Researcher: Which surface of the target, kanamycin nucleotidyltransferase from Bacillales, does this 94-residue minibinder cover? Here are the sequences.

Target: MMGPGKVTREERIKIAYTIANQILEKYGSEVKAIGIYGSLARKADGPFSDIEMKCILNSLEDSYSYEWTAGDWKAEVNFDSEEDIVEEATTIEEDWPLTHGQFFTILPIYDPEEFFKELRQKARSVDHTIF

Starting binder: DLEFFEKMMKRLDENMEKSKNYKEAFKFAKKLLKEFFKNLKNYKLYEKFAKFFEESIEKDVENATNEELIRKIKRKFDYMYDYFYYYYEEEEEQ

A model of the two together, with the target as the first chain:
């Protein structure tokens, strides 16, 4: 049985590290942090779960994403500047409950300055009175 | 309770594998969402989240494939789960 479910959590993590290493090779010292988020980060991934990653660059004019697909898996990396991702994590919009959870469970791959811990703290400090 | 939520996410995945279209997957996802907020003792919040959930999916219907919509449903459910799971883990840390 080599169809859906063949790609294990361990294999997804290995793919995420491979992508992270390629990012570090390409961007070098511009990389501030790389992490996994979503269901994979909290060990709840299933067949419809993508490998979702964030890459924070020290200098980036416009945020973008890059996507990889290969048979049984799909990965997406969001590239943001520090300023842009902090703004996203601290801005309350109408669909907040369906978007903001991503910032609470980021599993760092490369984060020498503990940026994702700071980001989580900032996201947590936002006023949630709309609930 | 982590076990409750992990079982719920597994049920969602199993249903999505059996669903023939995004509407079937979405109907089941809303059912699970209702169970989720009932477990949190916040049914009023369920109605608000269900509405946002529908609006988010409807934005993409014209420009997305059925599989893309199913994956979006899963992603949004995961983000919501992360949001609320984190809040309840925060209470346990105290």
């Amino acid at each position: 049985m080599m169809g859906p479910g063949k790609v294990t959590r361990e294999e997804r993590i290995k793919i995420a590290y491979t992508i992270a290493n390629q990012i570090l090779e390409k961007y070098g010292s511009e990389v501030k942090a790389i992490g996994i988020y979503g269901s994979l980060a909290r060990k709840a991934d299933g067949p419809f779960s993508d490998i979702e990653m964030k890459c924070i660059l020290n200098s980036l004019e416009d945020s973008y994403s890059y996507e990889w697909t290969a048979g049984d898996w799909k990965a997406e990396v969001n590239f943001d500047s520090e300023e842009d991702i902090v703004e996203e994590a601290t801005t309350i919009e109408e669909d907040w409950p369906l978007t903001h959870g991503q910032f609470f469970t980021i599993l760092p791959i490369y984060d020498p300055e503990e940026f994702f811990k700071e980001l989580r703290q900032k996201a947590r400090s936002v006023d949630h009175t709309i609930f | 309770d982590l076990e409750f939520f992990e079982k719920m996410m597994k049920r969602l995945d199993e249903n999505m594998e059996k669903s023939k279209n995004y509407k079937e997957a979405f109907k089941f996802a809303k059912k699970l969402l209702k169970e989720f907020f009932k477990n949190l003792k916040n049914y009023k919040l369920y109605e608000k989240f269900a509405k946002f959930f529908e609006e988010s999916i409807e934005k993409d219907v014209e420009n997305a494939t059925n599989e893309e919509l199913i994956r979006k449903i899963k992603r949004k459910f995961d983000y919501m789960y992360d949001y609320f799971y984190y809040y309840y883990e925060e209470e346990e840390e105290q």

Modeller: It covers several helices, an adjoining loop and part of a strand. Binder helix 1 meets the target's loop at Pro47 and Phe48, helix 3 lies against target Pro97 and Leu98, and helix 4 runs past target Glu52, Arg42 and Phe104. All structures and outcomes here come from computation, and none from measurement.

Researcher: Taking the start as the running best, is the Y81A mutant predicted to bind more strongly?

Modeller: No, it appears comparable. Binder Tyr81 in helix 4 rests against target Arg42, which alanine hardly reaches, and binder Asp82 loses contact with target Thr105. The ring seems dispensable, but the running best stays.

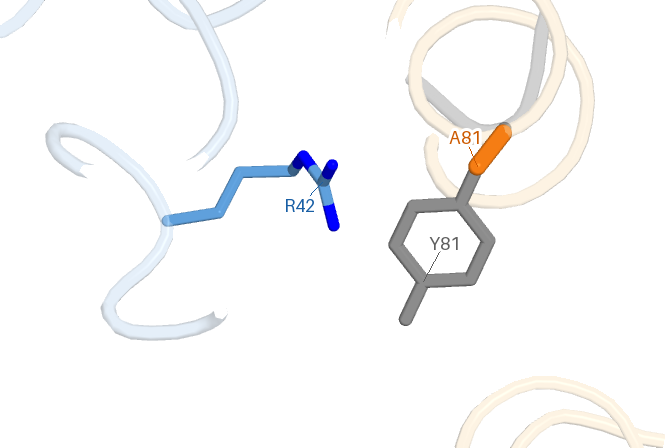
Y81A beside target Arg42, with the old side chain gray, the new one orange and target residues blue. Throughout, dashed lines are the polar contacts of just the one model drawn; the text goes by what most predictions agree on, which may be fewer bonds.

Researcher: Would E17T/F53I/K76D/M80Y leave binding unaffected?

Modeller: No, predicted binding drops, and no reliable complex emerges. Originally binder Glu17 touches target Pro47, Phe53 and Lys76 lie against target Leu98, and Met80 grazes target Pro97. Aspartate may suit that nonpolar patch poorly, but no single mutation can be blamed.

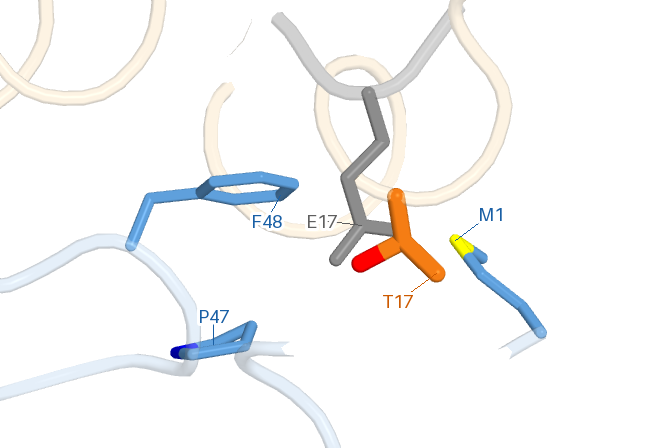
E17T with target Met1, Pro47 and Phe48.

Researcher: With R71G, would the complex be more or less stable?

Modeller: Less stable, by prediction, with the binder's placement uncertain. Its Arg71 in helix 4 leans on target Phe48 and forms a salt bridge with target Asp50. Glycine offers neither contact and may also loosen the helix.

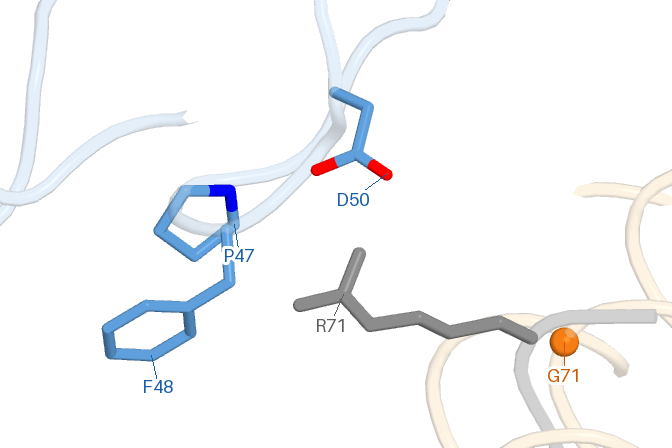
R71G with target Pro47, Phe48 and Asp50.

Researcher: What is the expected outcome of F53L?

Modeller: Probably unchanged binding. Binder Phe53 in helix 3 packs against target Leu98, while leucine only brushes it, so an aromatic ring seems unnecessary here. The mutation is not kept.

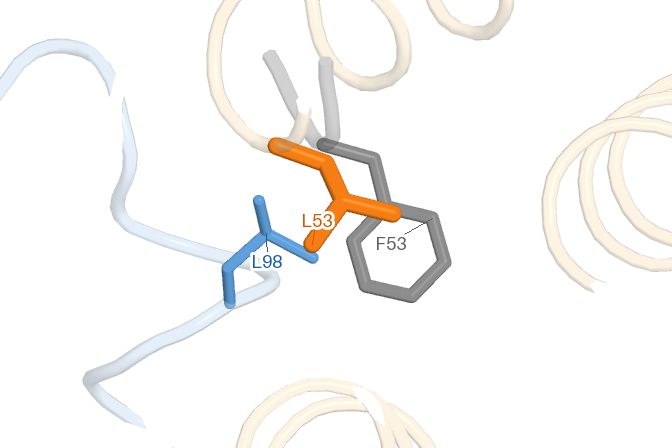
F53L beside target Leu98.

Researcher: Does R75Y raise, lower or preserve binding?

Modeller: It lowers predicted binding and leaves no convincing pose. Binder Arg75 in helix 4 pairs with target Asp50 and Glu52. Tyrosine puts a bulky neutral ring against those acids, which probably favor a positive charge.

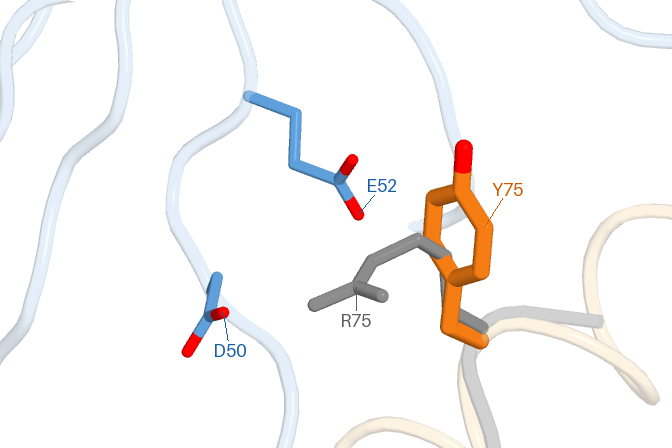
R75Y with target Asp50 and Glu52.

Researcher: Is Y83E predicted to bind more strongly?

Modeller: No, it looks about the same. Binder Tyr83 in helix 4 sits against target Trp96, Phe104 and His128, hydrogen bonding to the histidine. Glutamate still touches the first two and hydrogen bonds to target His100 and the Gly101 backbone, which may compensate. The running best keeps tyrosine.

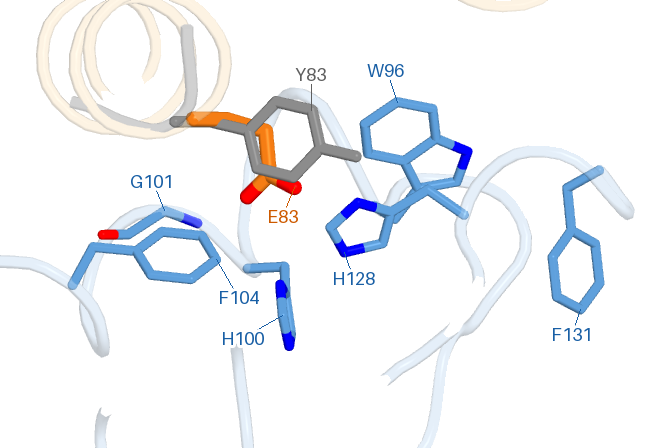
Y83E with target Trp96, His100, Gly101, Phe104, His128 and Phe131.

Researcher: Would binding be unaffected by Y79P?

Modeller: No, it is expected to fall, and the binder has no dependable position. Its Tyr79 nestles among target Tyr37, Glu52, Leu98, Thr99 and Gln102, with a hydrogen bond to Glu52. Proline lacks a backbone amide hydrogen and may disrupt helix 4, so this doesn't show that the ring is needed.

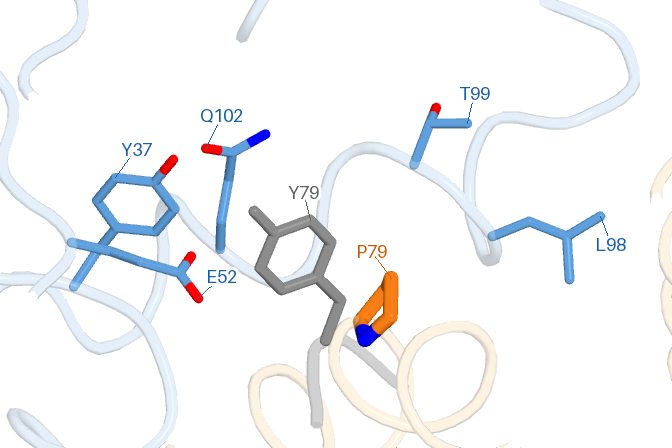
Y79P with target Tyr37, Glu52, Leu98, Thr99 and Gln102.

Researcher: Would M16A/L45N/F53E/R71Q make the complex more or less stable?

Modeller: Less stable in the model, with no trustworthy arrangement. Binder Met16 and Arg71 originally contact target Phe48, Phe53 contacts target Leu98, and Leu45 grazes target Phe131. The mutations strip away nonpolar surface and the charge that pairs with target Asp50, and any of these losses could matter.

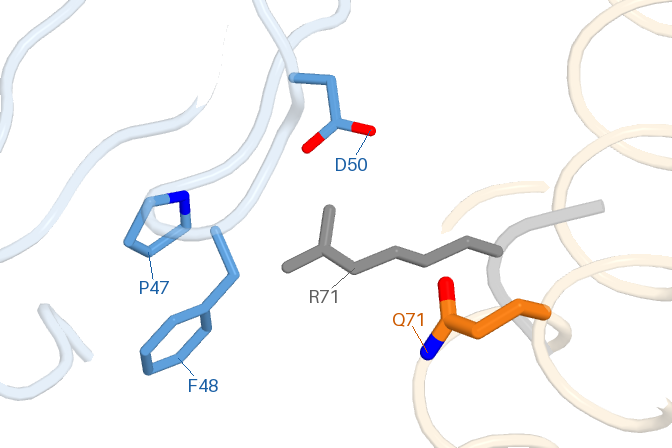
R71Q with target Pro47, Phe48 and Asp50.

Researcher: What should we expect from N39D?

Modeller: Probably no change in binding. Binder position 39 lies in a loop and makes no lasting target contact as either residue, so the new charge has no evident partner. The start remains the running best.

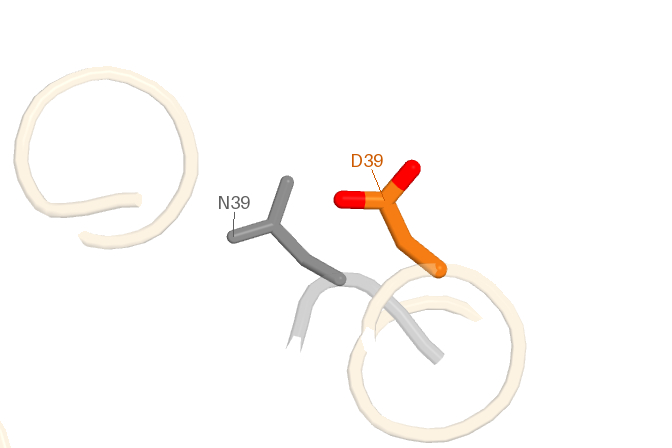
N39D, with the old binder laid onto the new pose and no target residue close enough to draw.

Researcher: Does M9E raise, lower or preserve binding?

Modeller: It raises predicted binding. Binder Met9 in helix 1 has no consistent target contact, whereas glutamate forms a salt bridge with target Arg42. That arginine already pairs with binder Asp78 and Asp82, yet seems to welcome more negative charge. This becomes the running best.

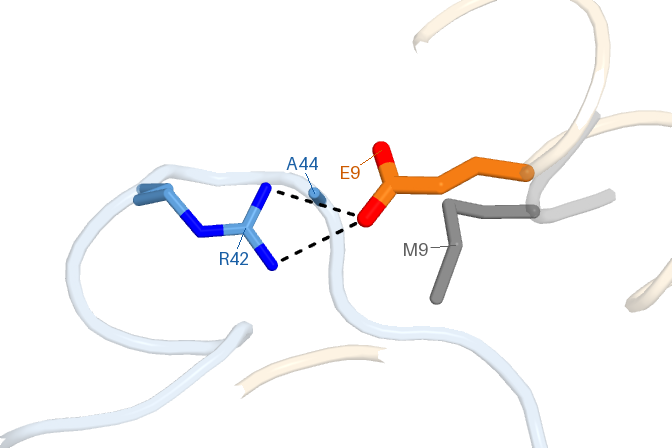
M9E with target Arg42 and Ala44.

Researcher: Is F52A/E55K/Y79Q/Y81A predicted to bind more strongly than that?

Modeller: Yes, it appears to. Binder Phe52 lies against target Glu94, Asp95 and Leu98, while alanine sits against Pro97 and Leu98. Lys55 just reaches target Glu94, where glutamate made no stable contact. Gln79 keeps target Leu98 but gives up Tyr37 and Glu52, and Ala81 largely releases target Arg42. Binder Arg75 also loses its bridge to target Asp50. Smaller side chains may let the helices settle differently, though the credit can't be divided. All four mutations carry forward.

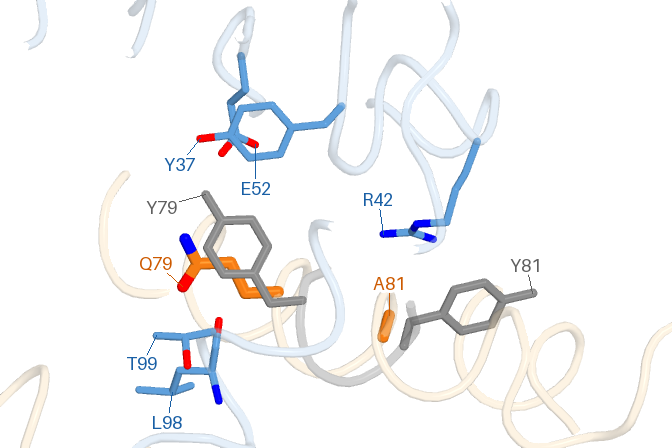
Y79Q and Y81A with target Tyr37, Arg42, Glu52, Leu98 and Thr99.

Researcher: Would E6F/D13E/K51R/A81P leave binding as it is?

Modeller: No, predicted binding drops sharply, and no credible pose remains. In the running best, binder Glu6 pairs with target Arg42, Asp13 touches target Pro47, Lys51 pairs with target Glu94, and Ala81 skims Arg42. Two mutations conserve charge, so losing Glu6 and putting proline in helix 4 are the likelier causes, though neither is isolated.

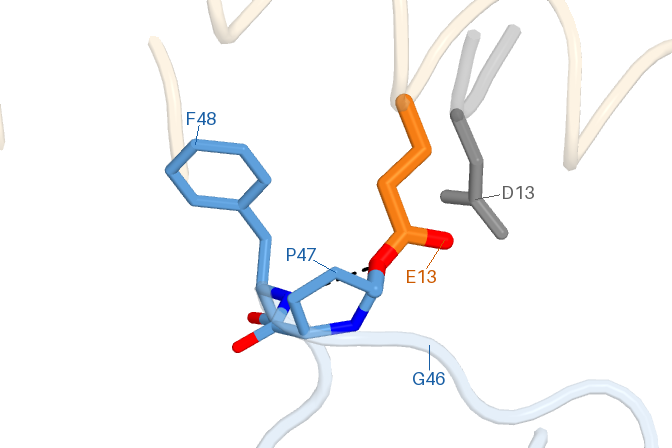
D13E with target Gly46, Pro47 and Phe48.

Researcher: With R75K/E91K, is the complex more or less stable?

Modeller: More stable, as modelled. Binder Arg75 bridges to target Glu52 and Glu76. Lysine keeps the Glu76 bridge and still rests against Glu52, consistent with this site favoring a positive charge. Binder position 91 has no regular target contact before or after, though Glu90 replaces Glu93 as the partner of target Arg124. The contacts don't clearly explain the gain. Both mutations join the running best.

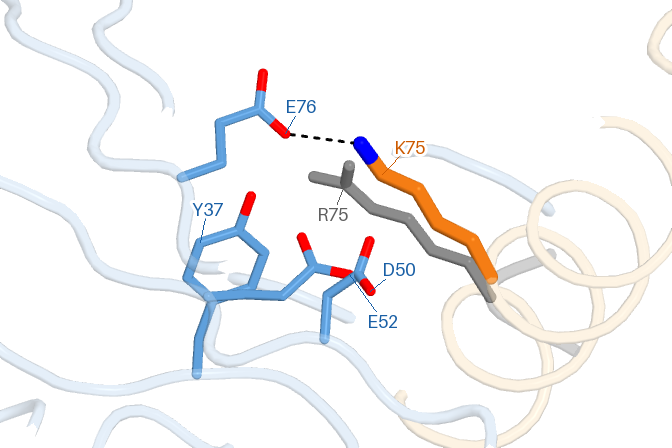
R75K with target Tyr37, Asp50, Glu52 and Glu76.

Researcher: What outcome is expected for M80F?

Modeller: Probably much weaker binding. Binder Met80 in helix 4 contacts target Leu98, and phenylalanine touches Pro97 as well, while binder Glu17 loses target Phe48. A rigid ring may fit less well than flexible methionine, but the contacts alone don't account for so large a drop.

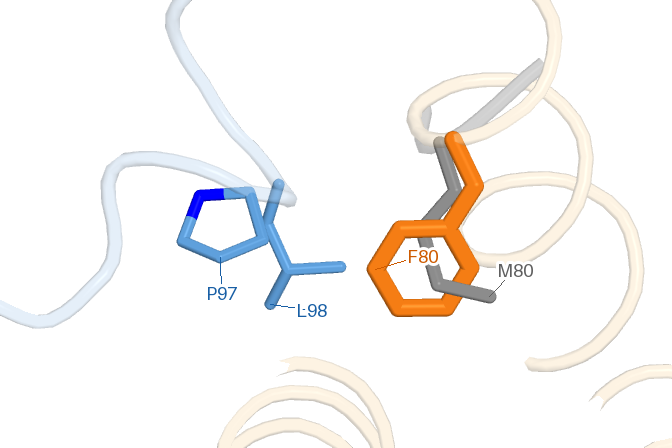
M80F with target Pro97 and Leu98.

Researcher: Does M16F/S56E/K74N/D82V raise, lower or preserve binding?

Modeller: It greatly lowers predicted binding, and the binder shifts. Its Phe16 keeps methionine's contact with target Phe48, and Glu56, like serine, only grazes target Leu98. Asn74 trades lysine's Phe48 contact for a hydrogen bond to target Ser49. Val82 touches target Arg42 but cannot form aspartate's salt bridge. Binder Leu45 and Phe49 also leave target Trp96. The lost bridge is a plausible contributor, but the effects are entangled.

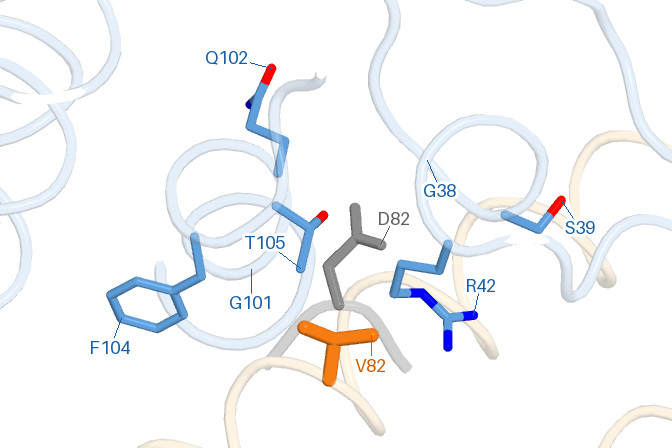
D82V with target Gly38, Ser39, Arg42, Gly101, Gln102, Phe104 and Thr105.

Researcher: Is Y85E predicted to bind more strongly?

Modeller: Yes, it appears stronger. Binder Tyr85 in helix 4 lies against target Arg42, and glutamate keeps that contact while adding a salt bridge. Binder Asp82 gains target Gly38, although Arg71 leaves target Phe48. Charge pairing probably explains the gain, and this is now the running best.

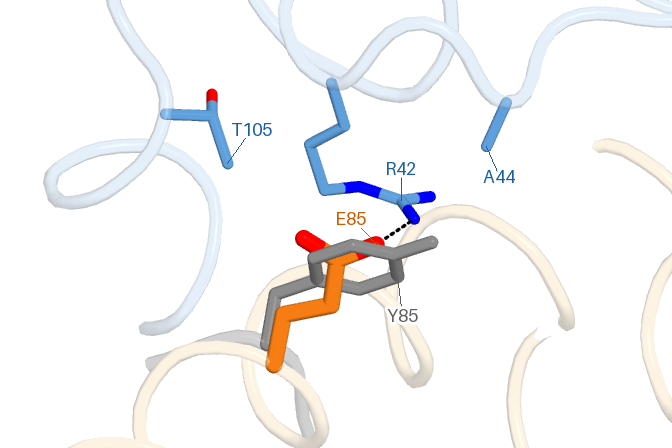
Y85E with target Arg42, Ala44 and Thr105.

Researcher: Would K48Q leave binding unaffected?

Modeller: Yes, essentially unaffected in the prediction. Binder Lys48 in helix 3 rests on target Trp96, and glutamine does too, adding a hydrogen bond. That bond may merely replace one with water. The running best keeps lysine.

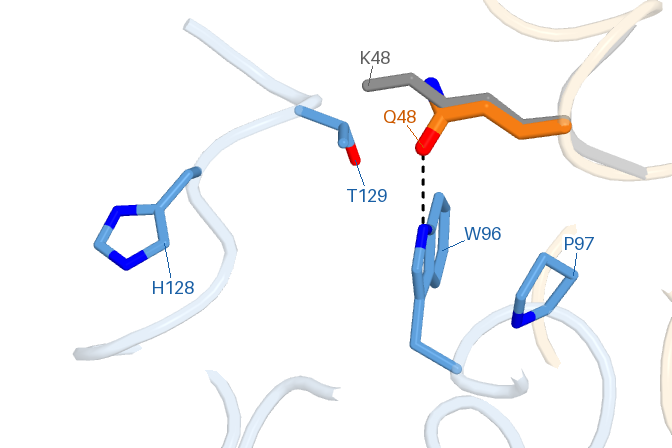
K48Q with target Trp96, Pro97, His128 and Thr129.

Researcher: Would E9Q give a more or less stable complex?

Modeller: A less stable one, by prediction. Binder Glu9 loses its salt bridge to target Arg42, and glutamine only skims Arg42 and Ala44. The two side chains are similar in shape, so, together with M9E, this points to the charge as what matters. Glu9 stays.

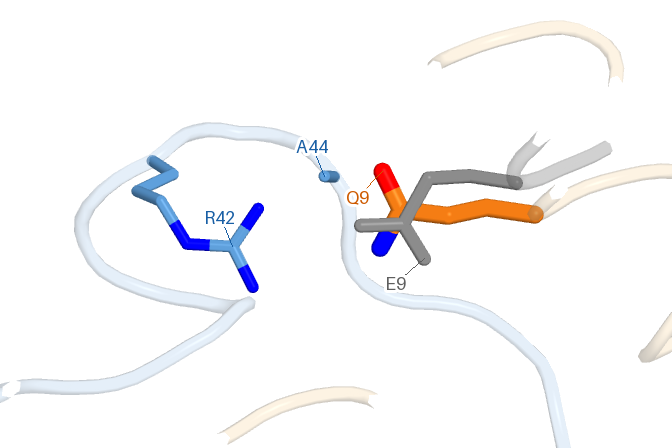
E9Q with target Arg42 and Ala44.

Researcher: What is the expected outcome of M16L/K48Q/E54R/F84L?

Modeller: Probably improved binding. Binder Leu16 contacts target Phe48 as methionine did, and Gln48 swaps packing against target Trp96 for a hydrogen bond. Binder positions 54 and 84 have no persistent target contact either way, and Glu89 loses its bridge to target Arg120. K48Q alone made little difference, so the other mutations or their combination probably matter, in a way the contacts don't reveal. All four are kept.

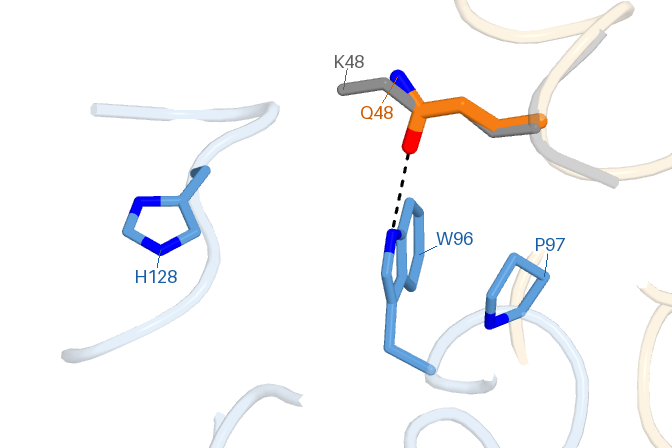
K48Q with target Trp96, Pro97 and His128.

Researcher: Which design is best overall?

Modeller: That one, with a confidently modelled interface and predicted binding far better than the start. It carries M9E/M16L/K48Q/F52A/E54R/E55K/R75K/Y79Q/Y81A/F84L/Y85E/E91K.

Final binder: DLEFFEKMEKRLDENLEKSKNYKEAFKFAKKLLKEFFKNLKNYKLYEQFAKAFRKSIEKDVENATNEELIRKIKKKFDQMADYLEYYYEEKEEQ

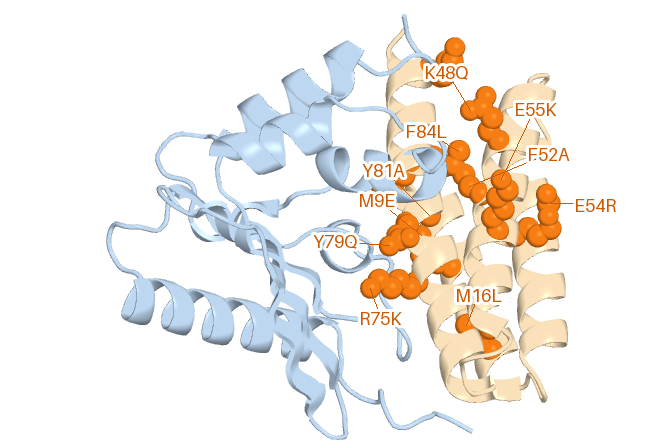
The whole final complex, with the target pale blue, the binder pale orange and side chains that differ from the start as orange spheres.

Researcher: What does this target want from a binder?

Modeller: The predictions most clearly favor acids around target Arg42. Binder Glu9 and Glu85 each help as single mutations, and Asp82 bridges to the same arginine. They also favor a positive side chain at binder position 75, facing target Glu52 and Glu76. Binder Lys51 and Lys55 pair with target Glu94, and Glu90 with target Arg124, though these bridges aren't tested individually.

The modelled packing centers on target Phe48, covered by binder Leu16 and Lys74 among others, and on target Trp96, Pro97 and Leu98, covered by binder Leu45, Phe49, Ala52, Gln79 and Met80. Small or flexible side chains seem to suit the area around Leu98. Binder Tyr83 and Tyr86 meet target Phe104, although glutamate is tolerated at 83.

The predictions argue against removing the charge at binder positions 9 or 75, an aromatic ring at 80, glycine at 71, and proline within helix 4. They favor matching the target's charges over simply adding bulk.